Engineer: The target is an HMA domain-containing protein from Sulfodiicoccus acidiphilus, and the binder is a nanobody.

Target sequence: MSEFRAELTVTDVTCDRCARRVEEALKSLEGVREVKVELLPSGRALVSLSLTRELGEDLIREALRNASAGTRHNYTILHYTVVG

Starting design: QVQLVESGGGSVQAGGSLRLSCAASGSIALIPIVAWFRQAPGKGREGVAVIDVRERYADAVKGRFTISQDNAKNTLYLQMNSLKPEDTAMYYCAAAEKFYEFSFGTLGSIMDYWGQGTQVTVSS

Backbone model:
């Protein structure tokens, strides 16, 4: 069984509602098992993903873009790392 | 290209407070690593505080200084409380466009942009 982990730093994720939008958007992607979002004081969030397959950064970026659509926010990836 | 301009330096009595500002040309929210450095007379430039994933501080300032950023104003701040004569230095803001692993000892080597500096003088 393959298992992958990814970590992202995402900017413009500033409140609990933003954190929920990010979590929901990423959980809906095929291959995502678990999403943990930690809000940081700088207006960033640390997002940890447990995955059953590698996900391309482009797929994650589009999901975040869609999650911020219609809001005052633009959830943008500052750094993306696949661990394992 | 990012231009950085510090302000808010000055003279203050020991125990006092100052807030330094660093205005960035462009969106500071998109800059992966932003930091404050200082250089005391006769010493090398040293990292003071940094934001990458989290806020981190040099041991000498932990609990007294707070780094923060206001993304709407494209400004990085350093709130300095309980100032000591040992805090007297030229203070610089700096930014890196790429994320790298670092320690405070290597932080300067990854910075792409530097401000001109603002003087902080703390008298007894």
């Amino acid at each position: 069984m393959s298992e992958f982990r990814a970590e992202l730093t995402v900017t413009d994720v500033t409140c609990d509602r933003c954190a929920r939008r990010v979590e929901e958007a990423l959980k809906s992607l095929e291959g995502v098992r678990e999403v943990k979002v930690e809000l940081l004081p700088s207006g960033r969030a640390l997002v940890s993903l447990s995955l059953t397959r590698e996900l391309g950064e482009d797929l994650i970026r589009e999901a975040l873009r869609n999650a911020s659509a219609g809001t005052r926010h633009n959830y943008t990836i500052l750094h993306y790392t696949v661990v394992g | 290209q990012v231009q950085l301009v510090e302000s808010g330096g000055g003279s203050v009595q020991a125990g006092g407070s100052l807030r330094l500002s660093c205005a960035a040309s462009g969106s500071i929210a998109l800059i992966p690593i932003v930091a404050w450095f200082r250089q005391a007379p006769g010493k090398g430039r040293e990292g003071v505080a940094v934001i990458d994933v989290r806020e981190r501080y040099a041991d000498a300032v932990k609990g007294r200084f707070t780094i923060s950023q206001d993304n709407a104003k494209n400004t990085l701040y350093l709130q300095m409380n309980s100032l000591k004569p040992e805090d007297t230095a030229m203070y610089y803001c700096a930014a890196a466009e790429k994320f790298y692993e670092f320690s405070f000892g290597t932080l300067g080597s990854i910075m792409d942009y530097w401000g001109q500096g603002t003087q902080v003088t703390v008298s007894s």

How does the binder sit?

Analyst: It lies against the target's strands and neighbouring loops. Numbering runs sequentially along each chain, with no antibody scheme. In CDR1, A29 makes a backbone hydrogen bond to target T11, L30 rests on target T76, and I31 and P32 make backbone bonds to target R44, as does D52 in CDR2.

Also in CDR2, R54 forms a salt bridge with target E38 and leans on L40, while I51, V53 and E55 touch target S42, L46 and P41, respectively. Framework residues Q69 and N71 meet target S42, and F99 in CDR3 lies against target H79. These structures, and every verdict on whether a change helps binding, are computed rather than measured.

Engineer: Give me a call on R54Y: keep, cut, or indifferent?

Analyst: Cut; predicted binding worsens. Tyrosine cannot supply the positive charge that pairs with target E38, which is a likely cause. The mutant has no reliable pose, so its new contacts are unknown.

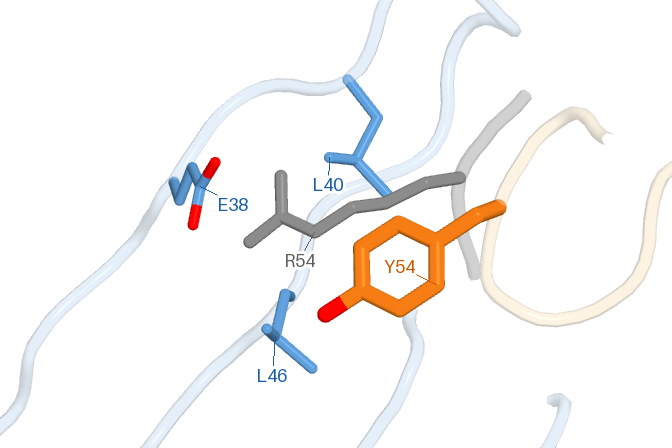
R54Y near target E38, L40 and L46, with the old side chain in gray, the new one in orange and target residues in blue. Throughout, dashed lines are the polar contacts of just the one model drawn; the text follows the consensus of the predictions, so the two can differ.

Engineer: Would L30V likely compromise the binder's hold on the target?

Analyst: Yes, the hold is predicted to weaken. Valine is shorter than leucine and branches close to the backbone, so it may fall short of target T76. How this mutant docks is uncertain.

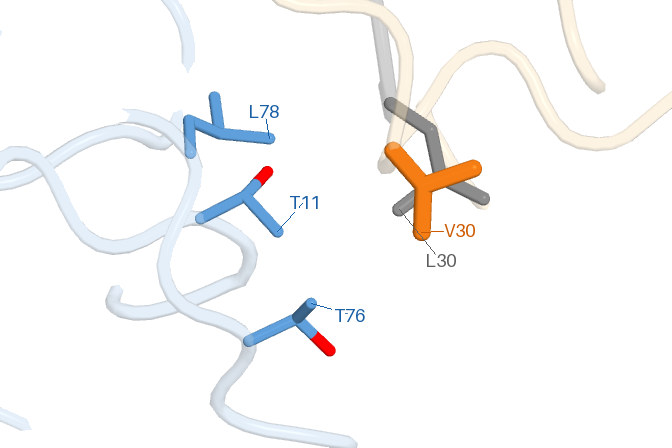
L30V beside target T11, T76 and L78.

Engineer: Should A29P/D52E/R54K/F99Y bind worse than the best design so far?

Analyst: Yes, it is expected to bind worse, and no dependable pose emerges. Proline has no backbone NH, which could disturb the bond to target T11. Glutamate and lysine keep their predecessors' charges but alter the reach toward target R44 and E38, and tyrosine adds a hydroxyl near target H79. The blame cannot be pinned on one change.

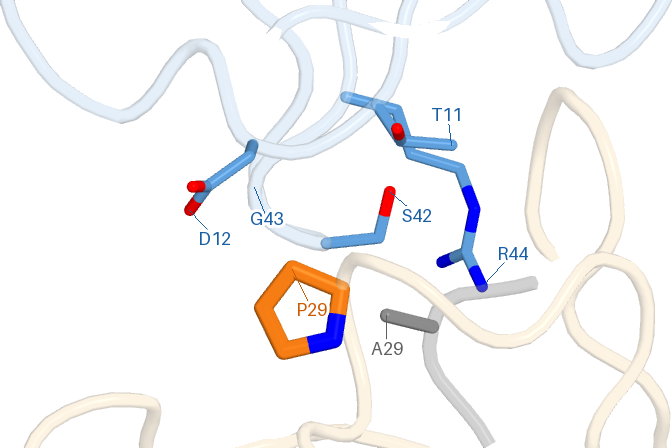
A29P with target T11, D12, S42, G43 and R44.

Engineer: Keep, cut, or indifferent on D52W?

Analyst: Cut; computed binding gets worse. D52 bonds to target R44 through its backbone, which tryptophan could do in principle. Its bulk may displace the loop, or the lost negative charge may matter beside an arginine, but there is no trustworthy pose to settle it.

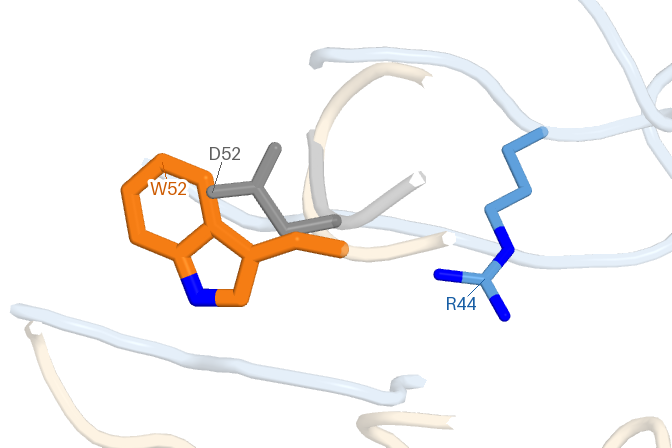
D52W next to target R44.

Engineer: Is L30Q/I31D/P32W/F99Q likely to compromise the hold?

Analyst: Yes, a looser hold is predicted, with no clear placement on the target. Polar side chains replace those resting on target T76 and H79. Both CDR1 residues that bond to target R44 also change, including a proline that probably stiffens the loop. Any of these could contribute.

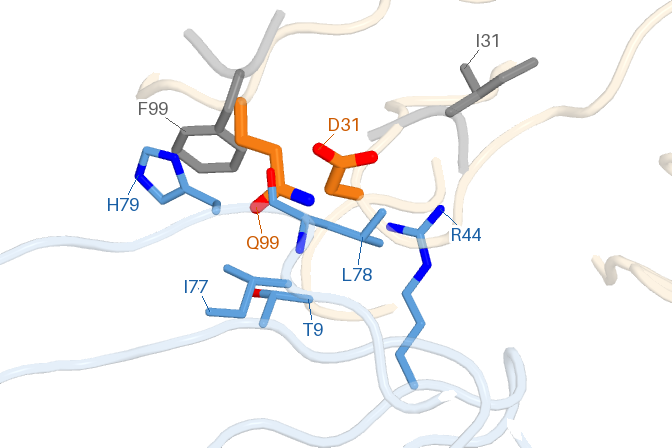
I31D and F99Q, laid onto the earlier design's pose, with target T9, R44, I77, L78 and H79.

Engineer: Should L30W bind worse than the best design so far?

Analyst: Yes, it is modelled as the weaker binder. Tryptophan offers plenty of nonpolar surface, but its double ring may be too large for the spot leucine fills on target T76. That is an inference, since the pose is unresolved.

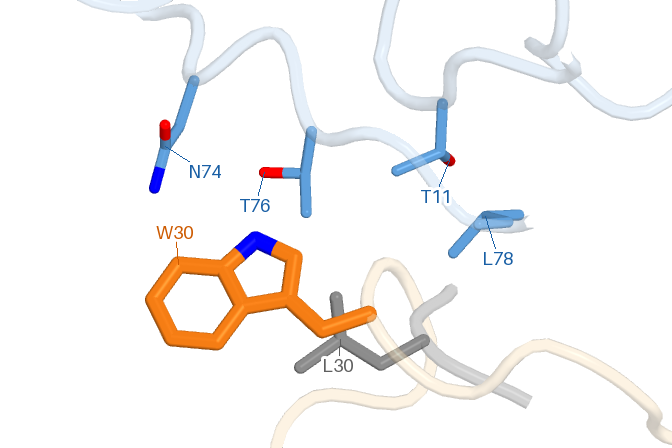
L30W among target T11, N74, T76 and L78.

Engineer: What is your call on I31L/V53L/E55I/F99Y?

Analyst: Cut; predicted binding declines. The changes reshape a residue bonded to target R44, lengthen the side chain on target L46, remove a charge by target P41 and add a hydroxyl by target H79. With no convincing pose, their effects cannot be separated.

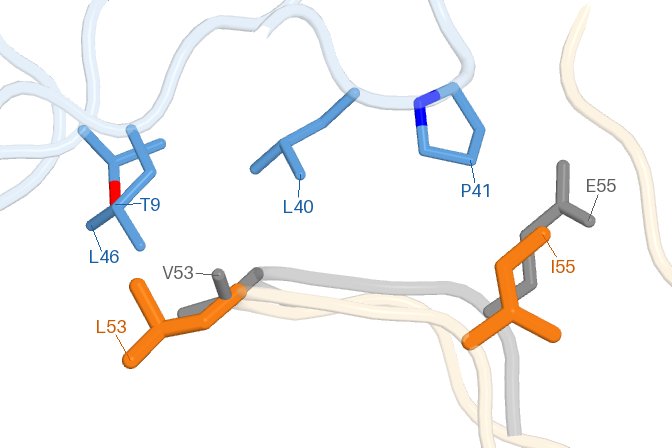
V53L and E55I with target T9, L40, P41 and L46.

Engineer: Would F99Q alone compromise the hold?

Analyst: Probably, as the prediction is weaker and the binder's placement uncertain. Glutamine gives up the ring that lies against target H79. It can form hydrogen bonds, but its long, flexible side chain may not put the amide anywhere useful.

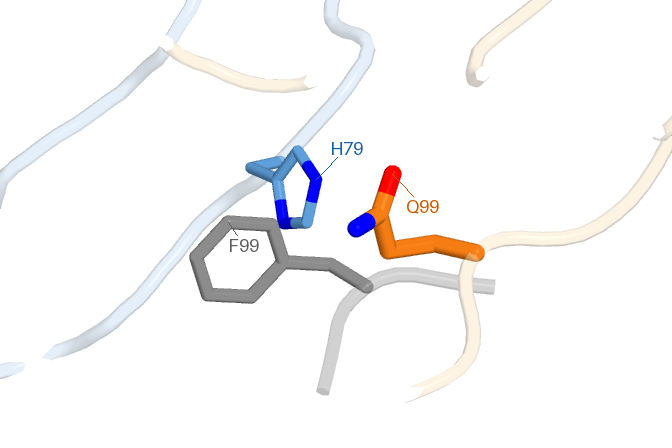
F99Q beside target H79.

Engineer: Do you expect L30F to bind worse than the best design so far?

Analyst: No, it should bind better, by the prediction. Where leucine touches only target T76, phenylalanine also reaches target T11 and N74. A single flat ring seems to suit this patch, covering more than leucine or valine without tryptophan's bulk. L30F is carried forward.

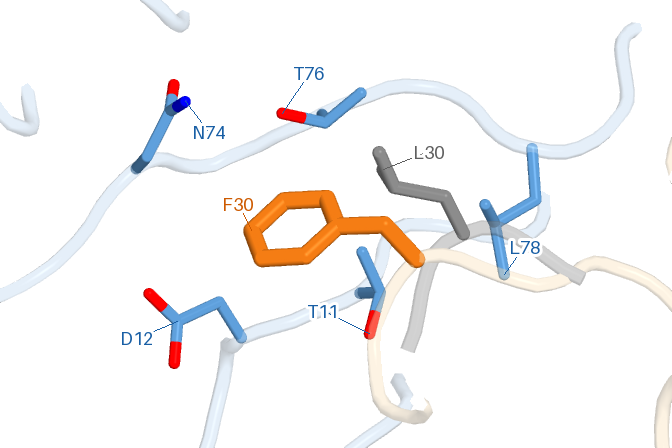
L30F among target T11, D12, N74, T76 and L78.

Engineer: With that in place, is F99S a keep, a cut, or indifferent?

Analyst: Keep; predicted binding improves greatly. Serine still touches target H79 and adds a hydrogen bond to it. Elsewhere, binder P32 gains a backbone bond to H79 and packs against target L78, while binder F30 reaches target D12.

The small side chain probably lets CDR1 settle closer, and its hydroxyl bonds at short range, which glutamine may be too long to do. L30F/F99S is now the best design so far.

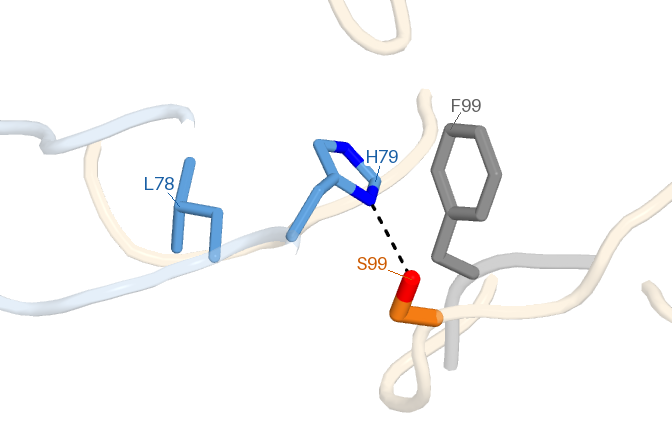
F99S with target L78 and H79.

Engineer: Would adding A29Q loosen the hold?

Analyst: Yes, a weaker hold is predicted. Glutamine keeps the backbone bond to target T11 and adds no contact of its own. Binder F30 loses touch with target D12, while binder V53 picks up target H79. That suggests a small shift in seating, though the contacts do not clearly explain the loss.

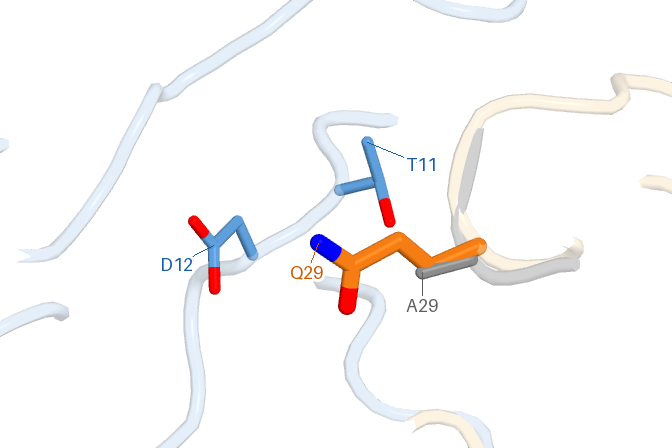
A29Q near target T11 and D12.

Engineer: Should I51F bind worse than the best design so far?

Analyst: Yes, far worse in the prediction, with no credible pose. In the design it replaces, I51 only grazes target S42 and R44. A light contact need not mean spare room: the ring may crowd that part of the target or disturb the nanobody's own packing beneath CDR2.

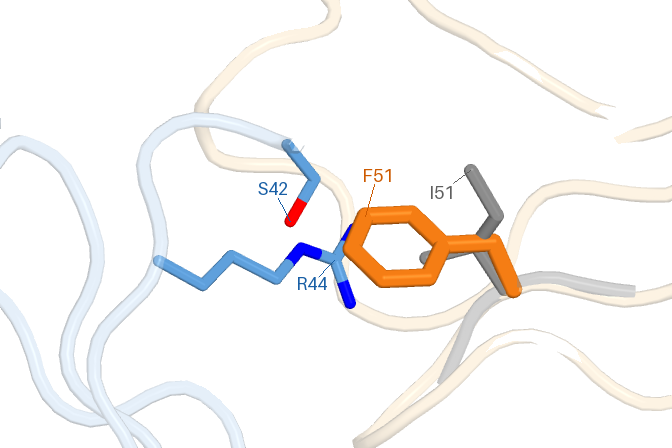
I51F, laid onto the earlier design's pose, with target S42 and R44.

Engineer: Give me a call on A29Q/I31L/Y100R/E101R.

Analyst: Keep; computed binding improves. Q29 and L31 retain the backbone bonds to target T11 and R44, and binder F30 loses its contact with target D12. Positions 100 and 101 have no lasting contact with the target before or after, so the contacts do not explain the gain.

The arginines make CDR3 more positive, which might matter at a distance. A29Q alone is unfavorable, so its companions apparently offset it or change its effect, but none can be credited individually. All four join the best design so far.

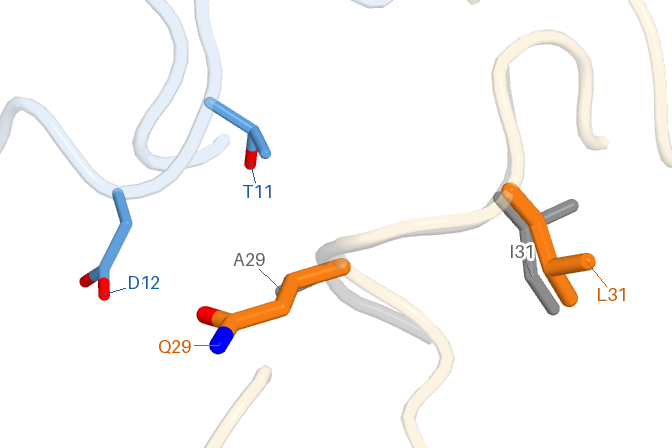
A29Q and I31L with target T11 and D12.

Engineer: Would R54W compromise that design's hold?

Analyst: Yes, severely, according to the prediction, and the pose becomes uncertain. R54's role here is its salt bridge with target E38. Tryptophan, like tyrosine, is bulky and uncharged, so both results suggest that an aromatic ring is a poor substitute for the charge pair.

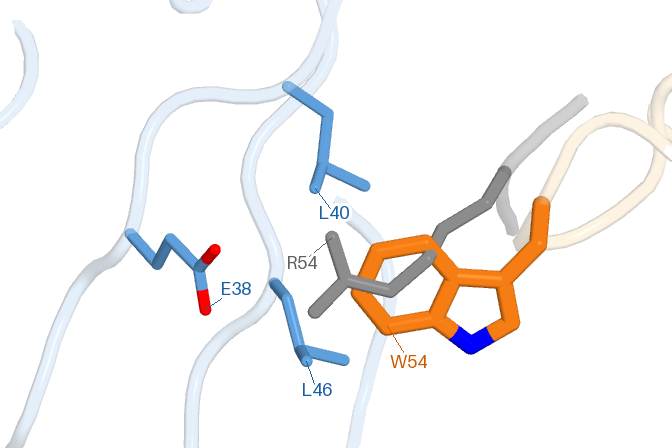
R54W near target E38, L40 and L46.

Engineer: Should S99V bind worse than the best design so far?

Analyst: Yes, it is expected to bind much worse. Valine still touches target H79 but cannot hydrogen bond through its side chain, and binder I33 loses its own contact with H79. Being fairly small is apparently not enough: the hydroxyl seems to matter, and valine's branching may also hold the histidine away.

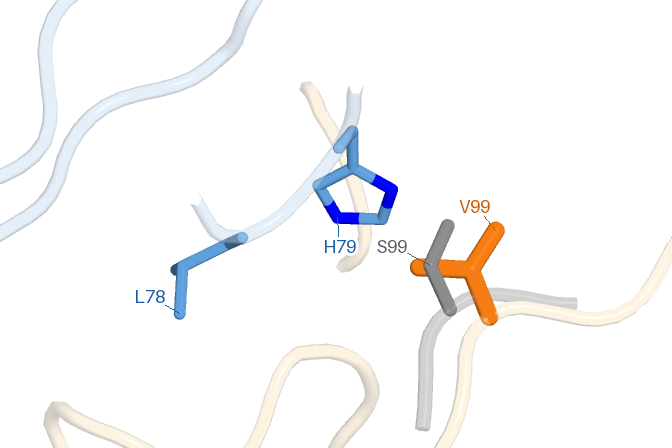
S99V with target L78 and H79.

Engineer: Keep, cut, or indifferent on Q29N/F30T/I51N/E55S?

Analyst: Cut; predicted binding falls sharply, leaving no reliable pose. Threonine removes the ring spanning target T11, N74 and T76, and N51 puts a polar group where isoleucine packs against target S42 and R44. Those are plausible causes, but the changes at 29, bonded to target T11, and 55, which just brushes target P41, cannot be excluded.

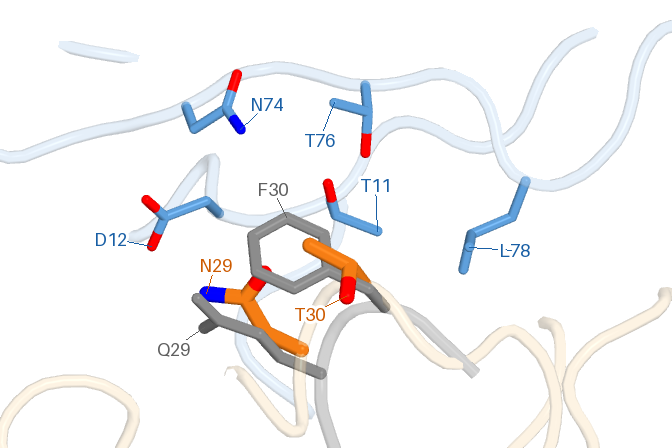
Q29N and F30T with target T11, D12, N74, T76 and L78.

Engineer: Which design comes out best overall?

Analyst: The one carrying A29Q/L30F/I31L/F99S/Y100R/E101R. It is predicted to bind far better than the starting design, and its modelled interface is confident.

Final design: QVQLVESGGGSVQAGGSLRLSCAASGSIQFLPIVAWFRQAPGKGREGVAVIDVRERYADAVKGRFTISQDNAKNTLYLQMNSLKPEDTAMYYCAAAEKSRRFSFGTLGSIMDYWGQGTQVTVSS

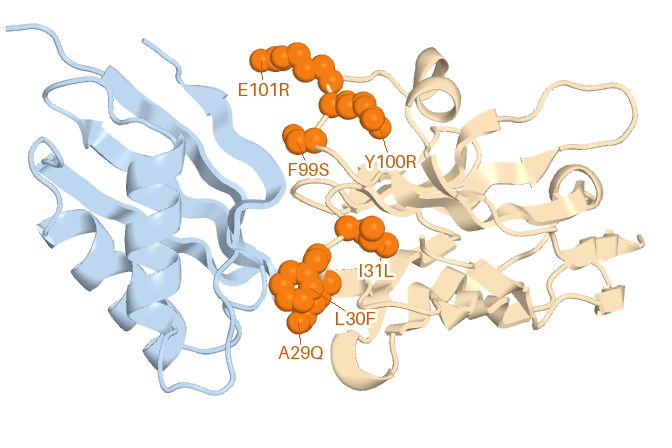
The whole final complex, with the target in pale blue, the binder in pale orange and the side chains that differ from the start as orange spheres.

Engineer: So what does this target want from a binder?

Analyst: The predictions favor phenylalanine at binder position 30, spread over target T11, N74 and T76; serine at 99, hydrogen bonded to target H79; and arginine at 54, paired with target E38. Around these, they favor keeping the backbone bonds from binder 29 to target T11, from 31 to target R44, and from P32 and D52 to both R44 and H79. Binder I33 supports the contact with H79, while I51, Q69 and N71 meet target S42. Leucine at 31 and arginines at 100 and 101 are supported only as a group with Q29.

The predictions disfavor valine or tryptophan at 30, longer or nonpolar replacements for serine at 99, and glutamine at 29 on its own. They also disfavor the bulky aromatics tried at CDR2 positions 51, 52 and 54, where isoleucine, aspartate and arginine remain the preferred side chains.